Engineer: The target is a PPE repeat-containing protein from Alcanivorax, possibly just one domain of it: MLITALQGHAGDLSLFNEISLENSADISQTGSDLSAYVSQTGGNTATVDQNGHQHQSRLIQNGHGNQADILQYGTAQQADITQLGWENLAIVAQYGTGNIVTIDQNGISNTAIVEQLGEYNFAAIAQYGIGNHAEVSQHGTTNTVSVSQYGAGMYVSIQQWD

The starting minibinder is: MKKYSFEVYIKFKDKETGKINELHIESYFEGEEEDLPKPKPEEGSNINDVLKEVNGDQVKLPNGEDEDKYELLEFEFEVEEEEEEE

Analyst: Every structure and every effect on binding discussed here is a computed prediction, not a measurement.

Engineer: Should I prioritize H24L when choosing which binders to make?

Analyst: Yes, predicted binding rises. Position 24, in the binder's second strand, keeps its backbone pairing with target Q159. Histidine rests against target W161, while leucine touches both W161 and Q159. A nonpolar side chain probably suits the tryptophan ring better. Elsewhere, binder S27 trades a hydrogen bond to target Y155's backbone for contact with V156, binder P62 gains target S146, and binder L61 loses target V145. This mutant becomes the running best.

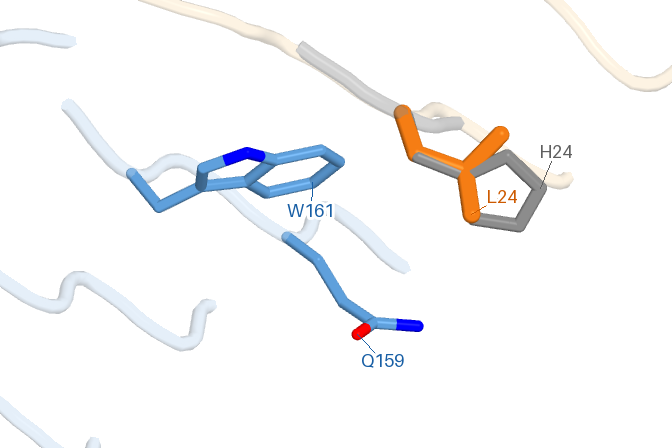
H24L beside target Q159 and W161, with the old side chain in gray, the new one in orange and target residues in blue. Dashes in these pictures mark polar contacts in a single prediction; the text counts only contacts that most of the models share.

Engineer: How's binding affected by K60P?

Analyst: Negatively, in the prediction. K60, in a binder loop, pairs backbone to backbone with target S146. Proline retains a backbone hydrogen bond there, but it has no amide hydrogen to donate and restricts the chain's shape, which may spoil the pairing. New hydrogen bonds from binder K19 and N21 to the target don't make up the difference, so K60 stays.

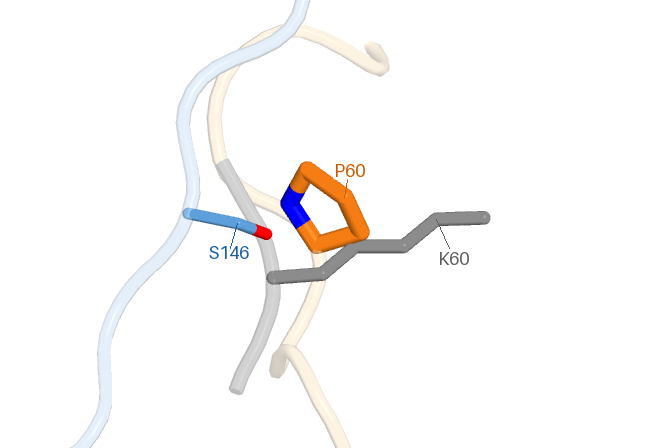
K60P with target S146.

Engineer: Does Q58F make this a better binder?

Analyst: No, it's predicted to be a much worse one. In the binder's loop, Q58 hydrogen-bonds to target Q149 and lies against Q149, M154 and V156. Phenylalanine keeps the backbone pairing with target S148 and touches S148 and M154, but loses Q149 and V156. The site seems to need a flexible side chain with a polar tip, which a rigid ring can't supply.

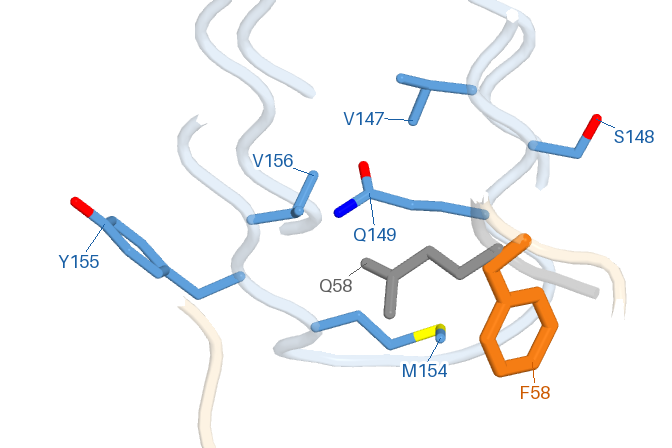
Q58F among target V147, S148, Q149, M154, Y155 and V156.

Engineer: Should D57Y go high on my list?

Analyst: No, move it down; computed binding falls. Aspartate and tyrosine at this binder loop position both only graze target S148, so the contacts don't explain the drop.

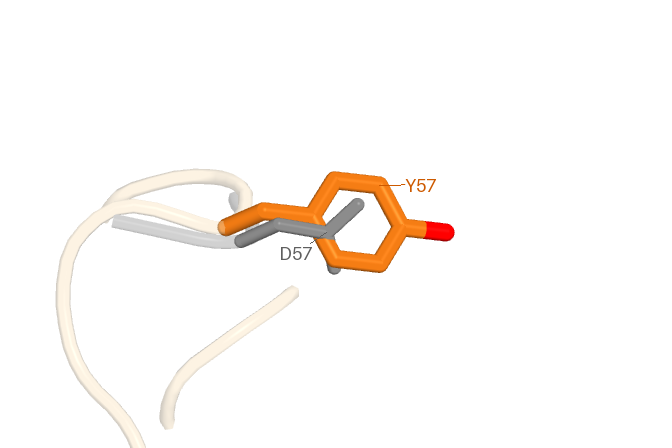
D57Y, with no target residue near enough to draw.

Engineer: What does L24F do to binding?

Analyst: Little, as modelled. Phenylalanine keeps the backbone pairing with target Q159 and the contact with W161, though it no longer nestles against Q159. That suggests leucine's advantage over histidine lies in being nonpolar beside the tryptophan, more than in touching Q159. The running best keeps leucine.

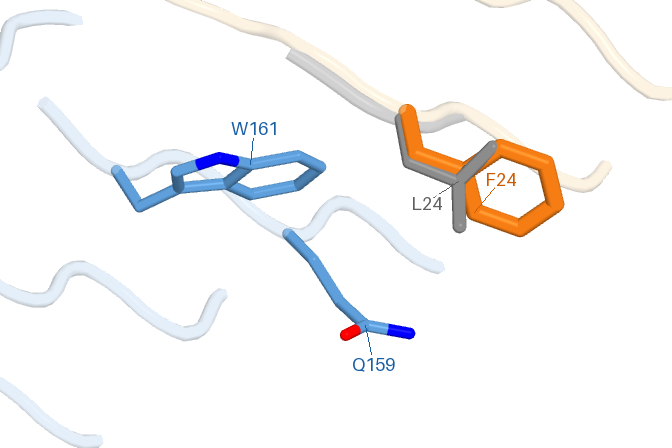
L24F beside target Q159 and W161.

Engineer: Is the binder any better with P62R?

Analyst: No, it's expected to be worse. This loop proline sits against target F122, T144, V145 and S146. Arginine holds on to F122 and T144 and adds a hydrogen bond with T144 involving the backbone, but gives up V145 and S146, although binder L61 regains V145. A compact, rigid ring probably fits this patch better than a long, charged chain.

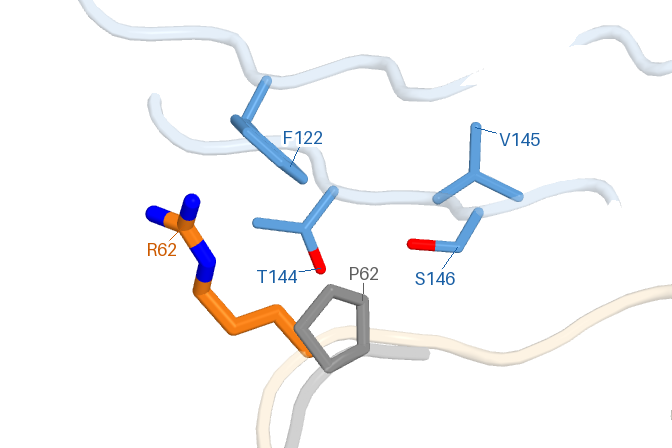
P62R against target F122, T144, V145 and S146.

Engineer: Should I give V59F priority?

Analyst: No, predicted binding falls sharply. The valine in the binder's loop touches target I158. Phenylalanine reaches V147 and V156 as well, and binder S27 recovers its hydrogen bond to target Y155's backbone. More contact doesn't mean a better fit, though. My inference is that the ring is too bulky for the space among those hydrophobic residues.

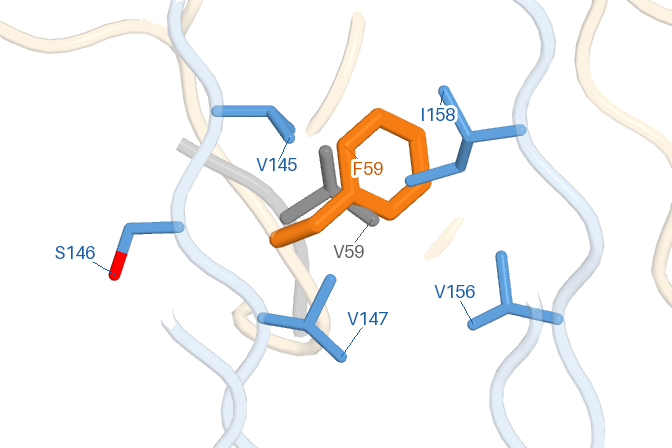
V59F near target V145, S146, V147, V156 and I158.

Engineer: How does K60H affect binding?

Analyst: It doesn't, really, according to the prediction. Histidine preserves the backbone pairing with target S146 and also leans on that residue, while binder N21 gains a hydrogen bond to target N143 and binder L61 touches target V145. Taken with the proline result, this suggests the backbone matters more than the side chain here. The running best is unchanged.

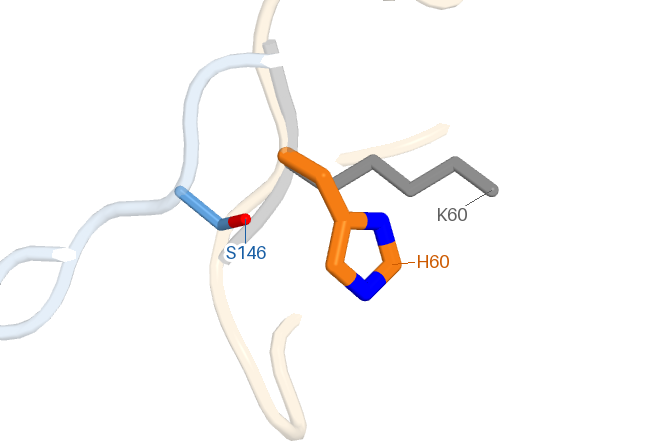
K60H with target S146.

Engineer: Does E26K improve the binder?

Analyst: No, it's predicted to be about the same. Either residue in the binder's second strand pairs with target S157 through the backbone alone, which probably explains why reversing the charge matters so little. E26 stays.

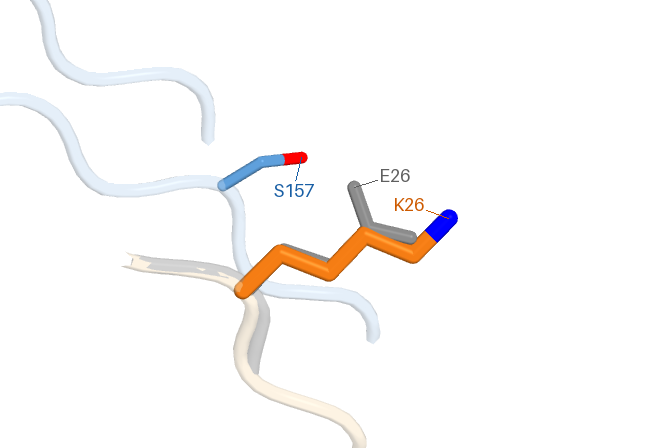
E26K with target S157.

Engineer: Should I prioritize I25R?

Analyst: No, expected binding drops steeply. I25, in the same strand, makes a hydrophobic contact with target I158. With arginine, the complex can't be placed reliably, so there are no new contacts to describe. Burying a long, charged side chain against isoleucine would be costly, and that is a plausible cause.

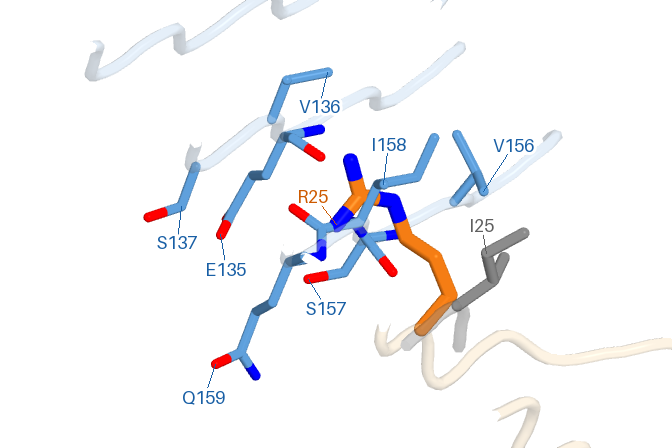
I25R laid onto the earlier design's pose, near target E135, V136, S137, V156, S157, I158 and Q159.

Engineer: How's binding affected by Q58E?

Analyst: Hardly at all, as computed. Glutamate reproduces glutamine's backbone pairing with target S148, its hydrogen bond to Q149 and its fit against Q149, M154 and V156. The two have nearly the same shape, so reach and a polar tip appear to count for more than charge. The running best retains glutamine.

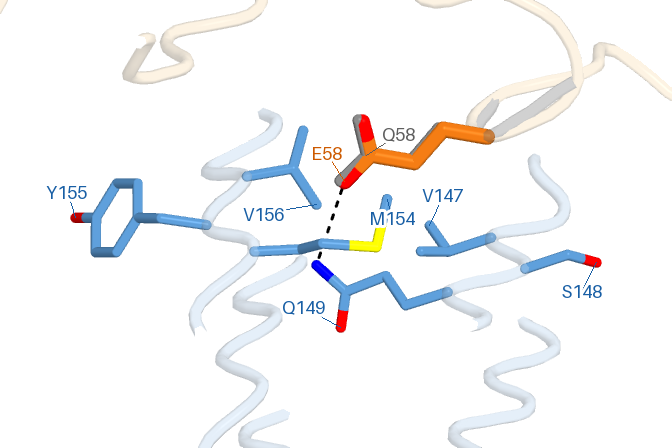
Q58E among target V147, S148, Q149, M154, Y155 and V156.

Engineer: Does E22D make a better binder?

Analyst: No, the prediction is essentially no different. In the binder's second strand, aspartate keeps everything glutamate has with target W161: the backbone pairing, a further hydrogen bond and close contact. Shortening the acidic side chain seems to be tolerated, but the mutation isn't carried forward.

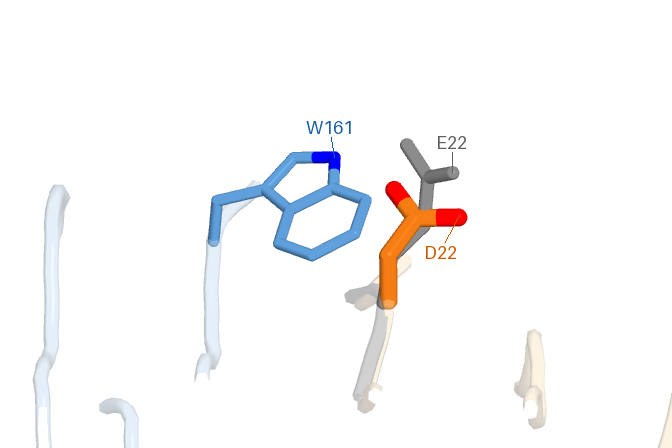
E22D beside target W161.

Engineer: Is S27A one to make first?

Analyst: No, modelled binding falls. In the running best, this second-strand serine sits against target V156, whereas alanine only brushes Y155 and V156. Removing the hydroxyl probably loosens the fit at this end of the strand, so serine stays.

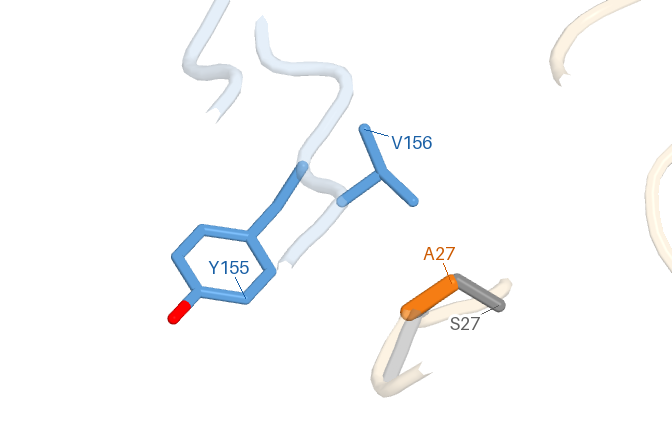
S27A near target Y155 and V156.

Engineer: Which way does E22H move binding?

Analyst: Upward, in the prediction. Histidine keeps the backbone pairing and close contact with target W161, and loses the further hydrogen bond that both acids make, so that bond looks dispensable. A ring may suit the tryptophan better, or shedding a negative charge near target D162 may help, but the contacts don't settle it. This mutant, carrying H24L and E22H, is now the running best.

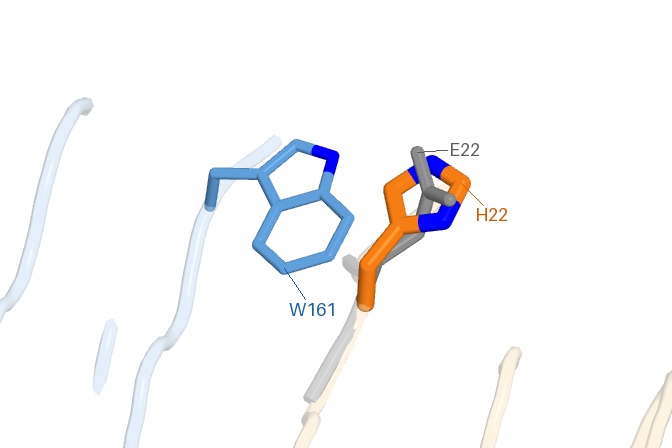
E22H beside target W161.

Engineer: Does E43P make this binder better?

Analyst: No, it's expected to bind much the same. Neither glutamate nor proline in this binder loop has any lasting contact with the target, which is consistent with the lack of effect. E43 stays.

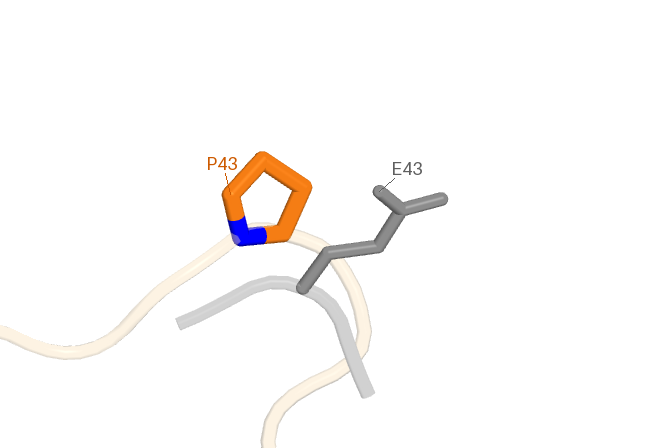
E43P, with no target residue near enough to draw.

Engineer: Should I prioritize S5L?

Analyst: Yes, predicted binding rises. Position 5, in the binder's first strand, makes no sustained contact with the target as either serine or leucine. The only interface change is a hydrogen bond gained between binder N21 and target N143, but that also appears with K60P and K60H, neither of which improves on the running best. Leucine might steady the binder's own fold, though the contacts leave the gain unexplained. The mutation is kept.

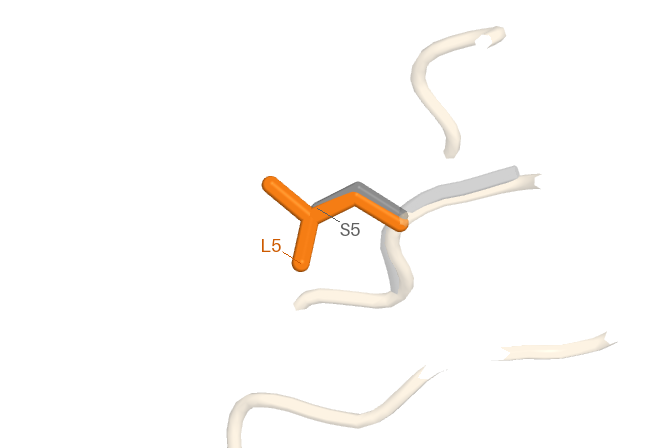
S5L, with no target residue near enough to draw.

Engineer: Which design comes out best overall?

Analyst: The one combining S5L, E22H and H24L. It's predicted to bind far better than the starting design, with a confidently modelled interface. Its sequence is: MKKYLFEVYIKFKDKETGKINHLLIESYFEGEEEDLPKPKPEEGSNINDVLKEVNGDQVKLPNGEDEDKYELLEFEFEVEEEEEEE

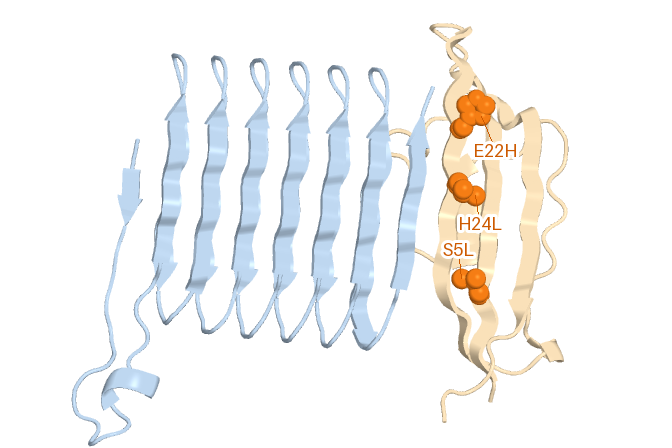
The whole final complex, with the target in pale blue, the binder in pale orange and the side chains that differ from the start as orange spheres.

Engineer: So what does this target want from a binder?

Analyst: The predictions favor backbone pairing along two target strands. Binder positions 22, 24 and 26 pair with target W161, Q159 and S157, while 58 and 60 pair with target S148 and S146. Beside W161, they favor histidine over an acid at 22, and leucine or phenylalanine over histidine at 24. Against target I158, they favor modest, branched hydrophobic side chains, as in binder I25 and V59.

Position 58 does well with glutamine or glutamate reaching target Q149, position 62 with proline against target F122 and its neighbors, and position 27 with serine beside target V156. Binder 26 tolerates a charge reversal and 60 tolerates histidine. Away from the interface, leucine is preferred to serine at 5. Binder Y9, K19, L23 and Y28 also contact the target, with K19 forming a salt bridge to D162, but no mutant tests their importance.

The predictions argue most strongly against arginine at 25 and phenylalanine at 58 or 59, and also against tyrosine at 57, proline at 60, arginine at 62 and alanine at 27.